Q: The target is a tail assembly chaperone from Xanthomonadaceae: MARIKLLKTRTVVRPCELTQFDEDGKAHQFKVRIRFVVISREQWEAMTNSDDDRLLYDVVVDRIEDEIEGDDGSVLTPEDAKAAIRGDLSLTAQVVDHFMELNFGAAAKNARRSRAR

The starting minibinder is: MSRREELIELARRAVRERIEADPELGVEPDEELAEEKAREFAEELGLNIDEKELDNLASLFVVLYLAEVRGEPPEALMTPRHMYIYFRSLMNQ

A model of the two together, with the target as the first chain:
């Protein structure tokens, strides 16, 4: 019988479907694998009692696991890919929504920003 | 309606009420307004909160207010302490 070991700090890779709008307002959907930091109850409580006011995106996105093409057609480094998504508020919000679904379950499911608003 | 959607809807209502009452007020809510709305929000959700939780909730209201005025998605502007209230509400369901 295998013993259960609780992980102290862990990450989980989640395939995320994101939507981006071009200059003509046309939607472009793509999938990207994103490595998220799983946040425990104790970690949440510690963060709310600290001076750490980083954006949630910066706390929970560990790494973009797929290649993302830059403006010149070259492949961005993982750090630059994370920053490129962060620079687009709509993409950032969608990524945070995927994290919330992962970390808090289905209760977060229908809060997507892409609806009518 | 999820707990997060309820938070956003309450913030939007408060933003509209404030803009209607004083359209020449700047886009940033003052500290007094943020605390007033945080107390109303806590009462609406049935939360018993302490002073630290009130500060976090007032900060969340500021984020939601600014997101509504600017037309920006609030999730992109949140910090972990803003998610504290959301996490607490999930535990109370």
């Amino acid at each position: 019988m295998a013993r259960i070991k609780l992980l102290k700090t862990r990450t989980v890779v989640r395939p995320c479907e994101l939507t981006q709008f071009d200059e003509d307002g046309k939607a472009h959907q793509f999938k990207v694998r994103i490595r998220f930091v799983v946040i425990s109850r104790e970690q949440w409580e510690a963060m709310t009692n600290s001076d750490d006011d980083r954006l949630l995106y910066d706390v929970v996105v560990d790494r973009i696991e797929d290649e993302i093409e830059g403006d010149d057609g070259s492949v961005l480094t993982p750090e630059d890919a994370k920053a490129a998504i962060r620079g687009d508020l709509s993409l950032t919000a969608q990524v945070v929504d995927h994290f919330m679904e992962l970390n808090f379950g289905a209760a977060a499911k229908n809060a997507r920003r892409s609806r009518a608003r | 309606m999820s707990r997060r959607e309820e938070l956003i809807e309450l913030a939007r209502r408060a933003v509209r009420e404030r803009i209607e009452a004083d359209p020449e007020l700047g886009v940033e809510p003052d500290e007094e307004l943020a605390e007033e709305k945080a107390r109303e929000f806590a009462e609406e959700l049935g939360l018993n909160i302490d002073e630290k939780e009130l500060d976090n909730l007032a900060s969340l209201f500021v984020v939601l207010y600014l997101a509504e005025v600017r037309g920006e998605p609030p999730e992109a502007l949140m910090t972990p302490r803003h998610m504290y209230i959301y996490f607490r509400s999930l535990m109370n369901q």

A: Every structure and binding outcome here is computed, not measured.

Q: Take R4K/P73K/E75S. Binder Arg4 touches target Ala111, Pro73 rests on target Leu89 and Ala93, and Glu75 on target Ala93 and Val96.

A: This is predicted to destabilize the complex, so the starting binder remains the parent sequence. No reliable pose emerges, leaving the cause open.

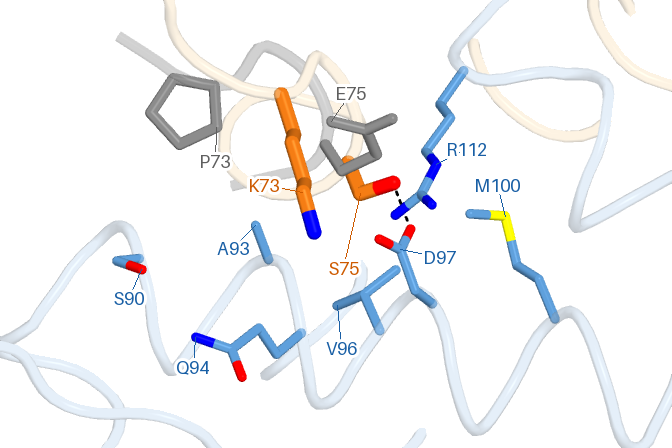
E75S/P73K near target Ala93, Val96 and Asp97, with old side chains gray, new ones orange and target residues blue. The close-ups each come from a single predicted structure, whose polar contacts are dashed; only those that persist from model to model count as bonds in the text.

Q: What about E36A/Y84D? Binder Glu36 has no steady contact, and Tyr84 lies against target Thr48.

A: The calculation favors it, and it becomes the parent sequence. The binder shifts, Asp84 hydrogen-bonds to target Trp44 while still touching Thr48, and binder Arg81 bonds to Thr48's backbone. A short hydrogen-bond acceptor plausibly suits the tryptophan's NH, though E36A may contribute.

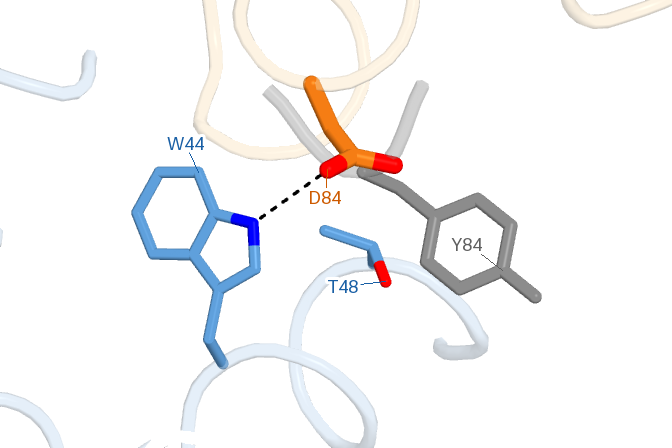
Y84D beside target Trp44 and Thr48.

Q: And P73F/P80F/F87V? Binder Pro73 meets target Leu89 and Ala93; Pro80, target Trp44, Met47, Leu56 and Val59; Phe87, target Met100 and Ala108.

A: It is strongly disfavored by the calculation, with no trustworthy placement. Phenylalanine may crowd the pocket around position 80, but all three edits are suspects.

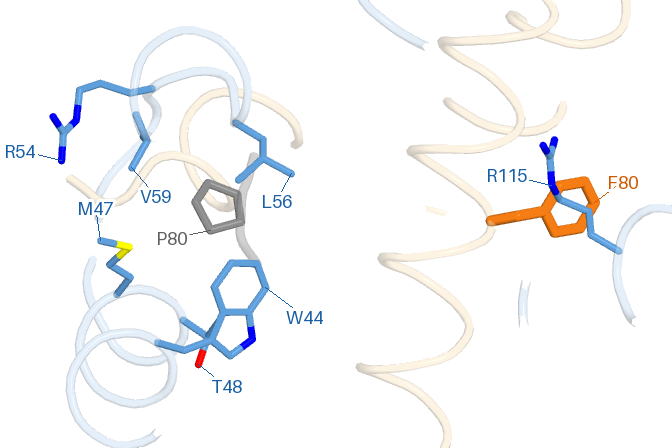
P80F, overlaid on the earlier pose, among target Trp44, Met47, Leu56 and Val59.

Q: Consider K52Y/E72L/D84F. Binder Lys52 grazes target Asn49, Glu72 touches target Leu89, and Asp84 bonds to target Trp44.

A: Affinity is expected to fall sharply. The pose is uncertain, though phenylalanine cannot replace aspartate's hydrogen bond.

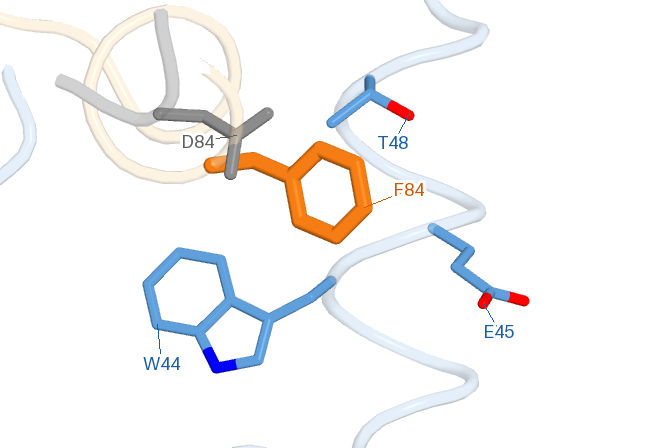
D84F near target Trp44, Glu45 and Thr48.

Q: How does R4P/L45A/K52R fare? Binder Arg4 and Leu45 lack steady contacts, and Lys52 brushes target Asn49.

A: It is predicted to stabilize the complex and is the new parent sequence. Arg52 lies against target Asn49 and bonds to the backbone of Thr48 and Asn49, while binder Arg81 loses its Thr48 bond. Arginine's multiple donors suit backbone carbonyls, a possible explanation, although its effect isn't isolated.

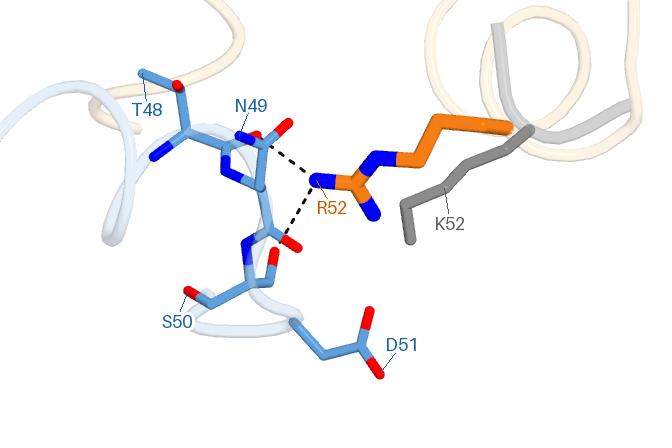
K52R beside target Thr48 and Asn49.

Q: Take A76M/D84S/Q93L. Binder Ala76 nestles among target Leu89, Thr92 and Ala93, Asp84 bonds to target Trp44, and Gln93 skims target Ser114.

A: The prediction is strongly deleterious, with no dependable pose. Methionine might overfill alanine's niche, or serine might fall short of the tryptophan.

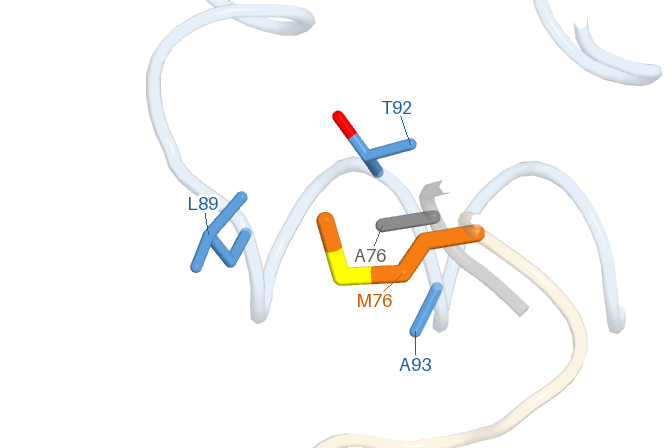
A76M among target Leu89, Thr92 and Ala93.

Q: What about R52Y/E72L/D84F? Binder Arg52 bonds to the target's Thr48 and Asn49 backbone, Glu72 touches target Leu89, and Asp84 bonds to target Trp44.

A: The calculation heavily disfavors it. Tyr52 and Leu72 preserve their predecessors' contacts, but Phe84 touches only target Thr48. The binder moves, and its Pro80 also leaves Trp44, suggesting trouble around that tryptophan.

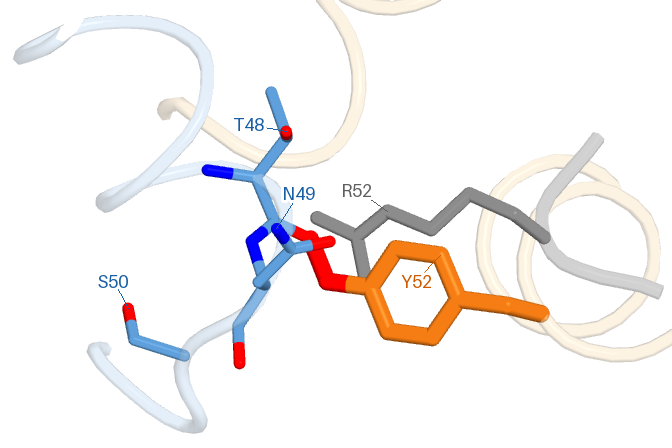
R52Y near target Thr48 and Asn49, with the old binder overlaid on the new pose.

Q: And D84Q/F87K? Binder Asp84 bonds to target Trp44, and Phe87 covers target Met100, Ala107, Ala108 and Ala111.

A: This is expected to reduce affinity greatly. Gln84 keeps the hydrogen bond, but Lys87 only grazes target Asp97. A charged side chain is probably a poor match for the nonpolar patch the ring covered.

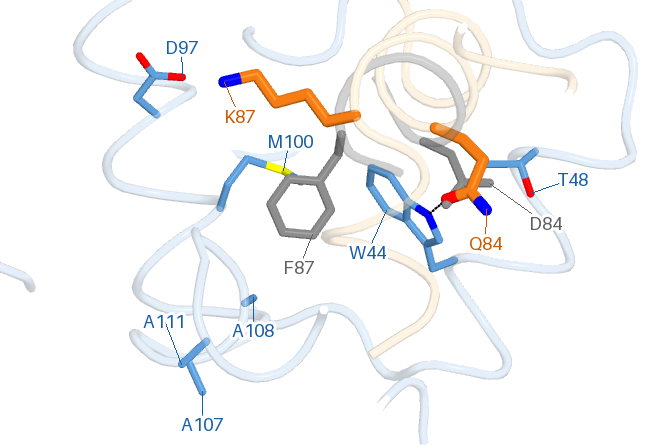
F87K/D84Q with target Trp44, Asp97, Met100 and Ala108.

Q: Consider E72V/D84Q/F87L. Binder Glu72 touches target Leu89, Asp84 bonds to target Trp44, and Phe87 covers the target's Met100 patch.

A: Marked destabilization is predicted. Val72 still meets Leu89, but Gln84 makes no hydrogen bond here. Leu87 contacts target Trp44, Met100 and Phe104 and misses the alanines, so being hydrophobic may not suffice.

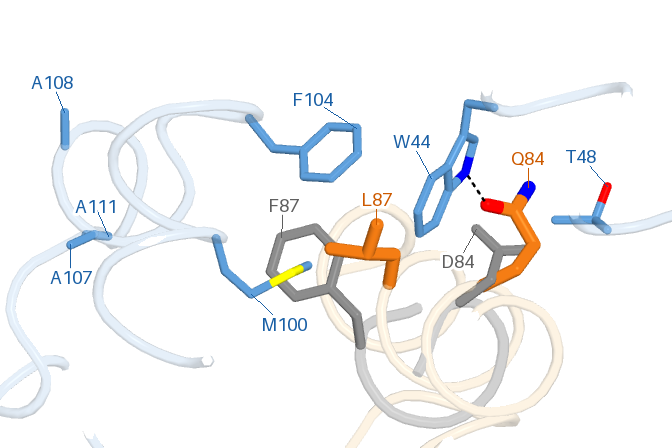
F87L/D84Q with target Trp44, Met100, Phe104 and Ala108.

Q: How does E72V/D84K/S89A fare? Binder Glu72 touches target Leu89, Asp84 bonds to target Trp44, and Ser89 has no steady contact.

A: It is predicted to be highly deleterious. Contacts at the other two positions are unchanged, while Lys84 trades Trp44 for a salt bridge with target Glu45, apparently a poor exchange.

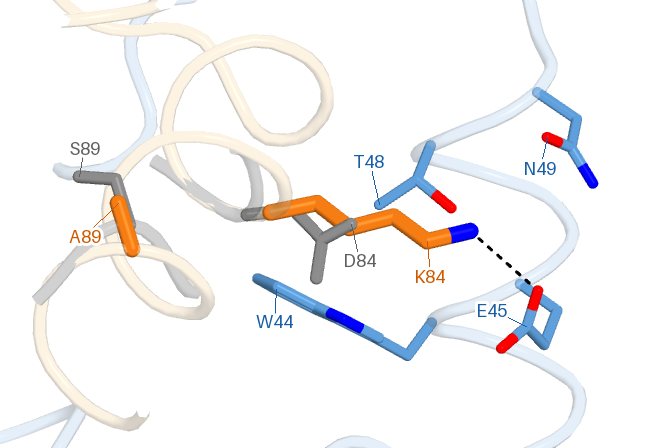
D84K/S89A near target Trp44, Glu45 and Thr48.

Q: Take P80L/D84S/Y86F. Binder Pro80 sits against target Trp44, Met47 and Leu56, Asp84 bonds to Trp44, and Tyr86 brushes target Arg115.

A: The complex is predicted to be much less stable. In a shifted pose, Leu80 meets target Met47, Asp52 and Val59 and forms a backbone bond with target Arg54. Neither it nor Ser84 reaches Trp44, which may outweigh those gains.

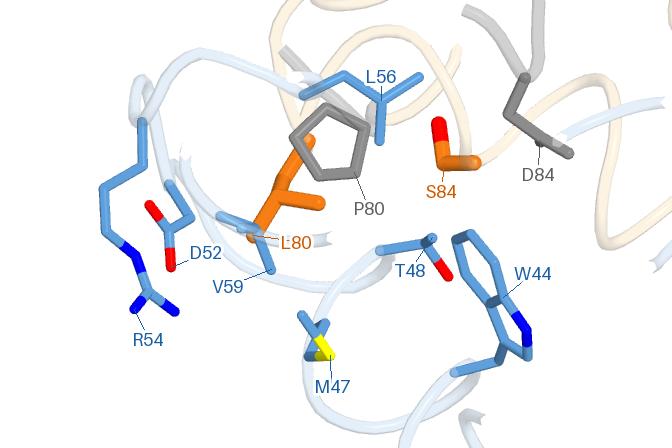
P80L/D84S with target Trp44, Met47, Asp52 and Val59.

Q: What about E72L/Y86V/F87A? Binder Glu72 touches target Leu89, Tyr86 skims target Arg115, and Phe87 covers the target's Met100 patch.

A: A large loss of affinity is expected. Leu72 keeps its contact, but Val86 and Ala87 find no steady partner. Asp84 is retained, so losing the ring at 87 looks costly in its own right.

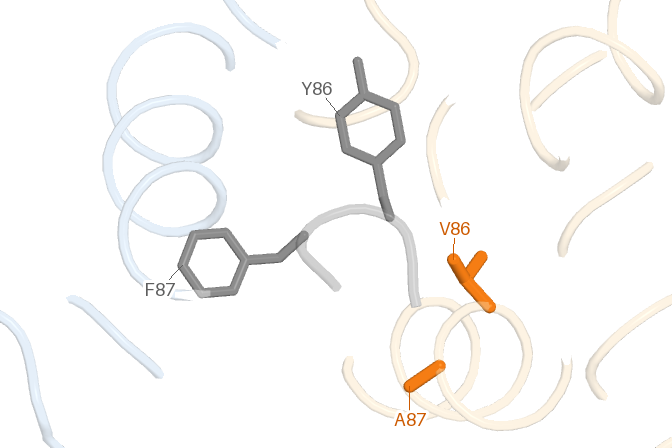
F87A/Y86V, with the old binder overlaid on the new pose and no target residue near enough to draw.

Q: And L77M/L90M? Binder Leu77 grazes target Leu55, and Leu90 rests on target Ala111 and Arg115.

A: This is predicted to be neutral, and the parent sequence stays. Both methionines reproduce the leucine contacts, as befits similar nonpolar side chains. Binder Arg81 gains a salt bridge with target Asp51, without evident benefit.

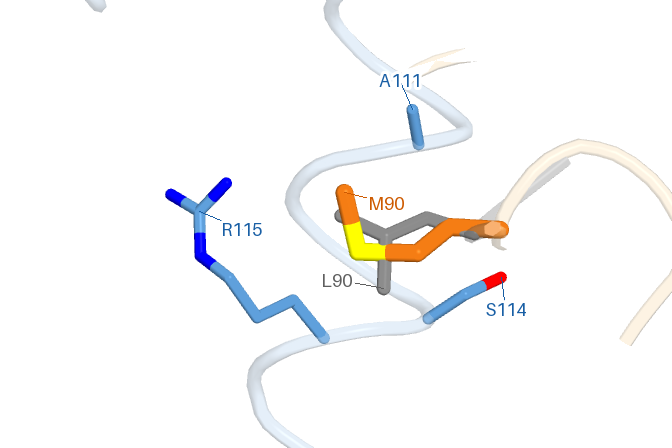
L90M beside target Ala111 and Arg115.

Q: Consider R52T/M78Y/P80I. Binder Arg52 bonds to target Thr48 and Asn49, Met78 pairs its backbone with target Leu56, and Pro80 sits against target Trp44, Met47 and Leu56.

A: The calculation strongly disfavors it. Tyr78 keeps the backbone bond and Ile80 touches more residues, but Thr52 loses contact, and the shifted binder's Asp84 leaves Trp44. Extra packing seemingly cannot replace those hydrogen bonds.

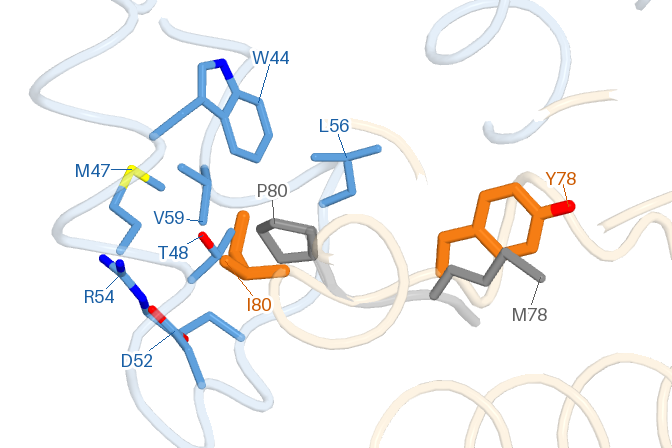
P80I/M78Y with target Trp44, Met47 and Leu56.

Q: How does E72V/D84Y fare? Binder Glu72 touches target Leu89, and Asp84 bonds to target Trp44.

A: It is expected to reduce affinity substantially. Val72 holds its contact, but the restored Tyr84 meets only target Thr48, and binder Pro80 slips off Trp44 and Leu56. This supports aspartate's part in the earlier predicted gain.

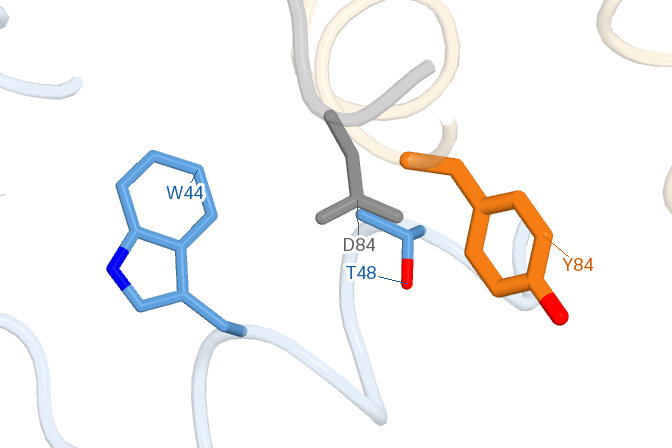
D84Y beside target Trp44 and Thr48.

Q: Take D84N/F87L. Binder Asp84 bonds to target Trp44, and Phe87 covers the target's Met100 patch.

A: Severe destabilization is predicted. Asn84 keeps aspartate's contacts, while Leu87 meets target Met100 and Phe104 but none of the alanines. The missing ring is the likelier cause, though the lost charge could matter too.

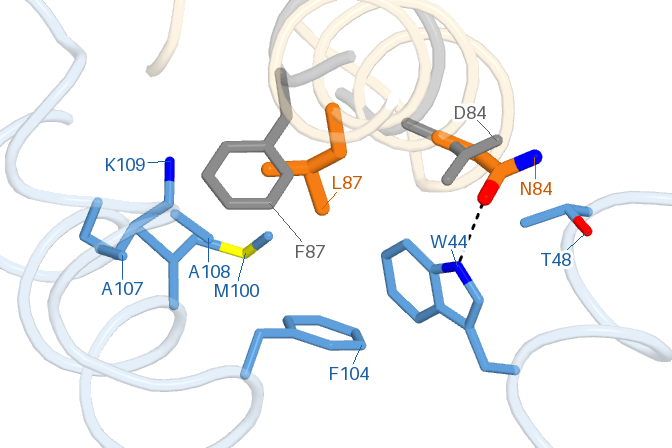
F87L/D84N with target Trp44, Met100, Phe104 and Ala108.

Q: What about L77V/M78Y/Y86G? Binder Leu77 grazes target Leu55, Met78 pairs its backbone with target Leu56, and Tyr86 brushes target Arg115.

A: This is predicted to be deleterious. Tyr78 adds packing against target Leu56 and Met100, but the binder moves and its Asp84 disengages from Trp44. Glycine may also loosen the helix carrying Asp84.

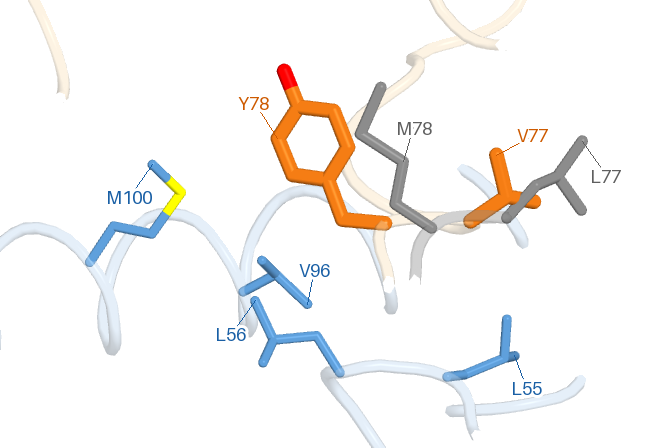
M78Y/L77V near target Leu55, Leu56 and Met100.

Q: And E72D/L77Y? Binder Glu72 touches target Leu89, and Leu77 skims target Leu55.

A: The calculation disfavors it by a wide margin. Local contacts hardly change, yet the pose shifts, separating binder Ala76 from target Ala93 and binder Asp84 from target Trp44. Disturbing this loop may misalign the neighboring helix.

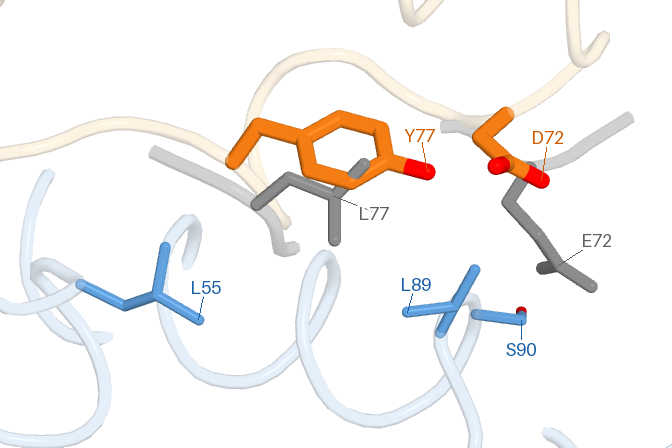
E72D/L77Y near target Leu55 and Leu89.

Q: Consider L54V/E72V/S89A. Binder Leu54 and Ser89 lack steady contacts, and Glu72 touches target Leu89.

A: It is expected to enhance affinity and becomes the parent sequence. Nonpolar Val72 is a reasonable partner for Leu89, but the contacts are unchanged and don't explain the gain. Two of these edits accompanied D84K, which further implicates that lysine.

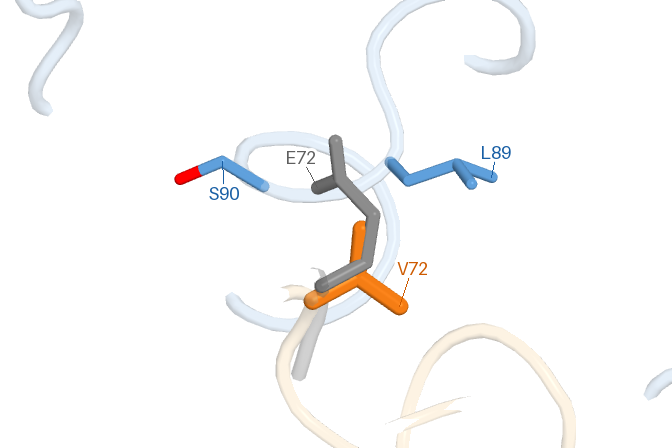
E72V beside target Leu89 and Ser90.

Q: Which design is best overall?

A: That last one, carrying R4P/E36A/L45A/K52R/L54V/E72V/Y84D/S89A. It has a confidently modelled interface and is predicted to bind far better than the start: MSRPEELIELARRAVRERIEADPELGVEPDEELAEAKAREFAEEAGLNIDEREVDNLASLFVVLYLAEVRGVPPEALMTPRHMDIYFRALMNQ

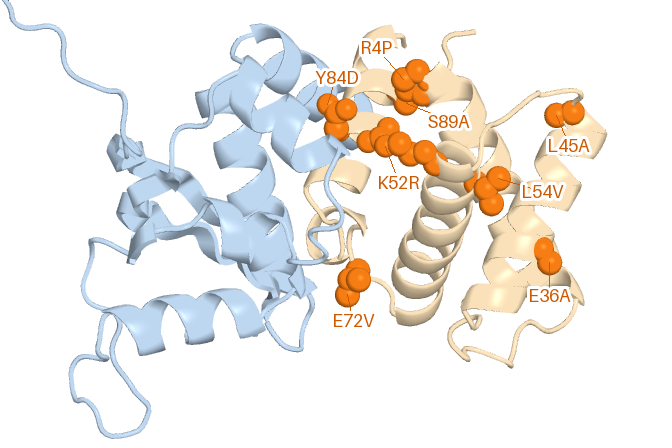
The final complex, target pale blue and binder pale orange, with side chains that differ from the start as orange spheres.

Q: What does this target want from a binder?

A: The predictions favor a compact proline at binder position 80 and an aspartate at 84, both against target Trp44, with phenylalanine at 87 over the target's Met100 and Ala108. They favor arginine at 52, donating hydrogen bonds to target Thr48 and Asn49. In the binder's loop, the preferred design places small nonpolar Val72, Pro73 and Ala76 along target Leu89 to Ala93 and pairs Met78's backbone with target Leu56. Methionine appears tolerated at 77 and 90.

The calculations suggest avoiding bulkier residues at 80, aromatics or lysine at 84, smaller or charged residues at 87, and loop edits that pull Asp84 off the tryptophan. Since the edits always came in groups, each single-position preference remains an inference.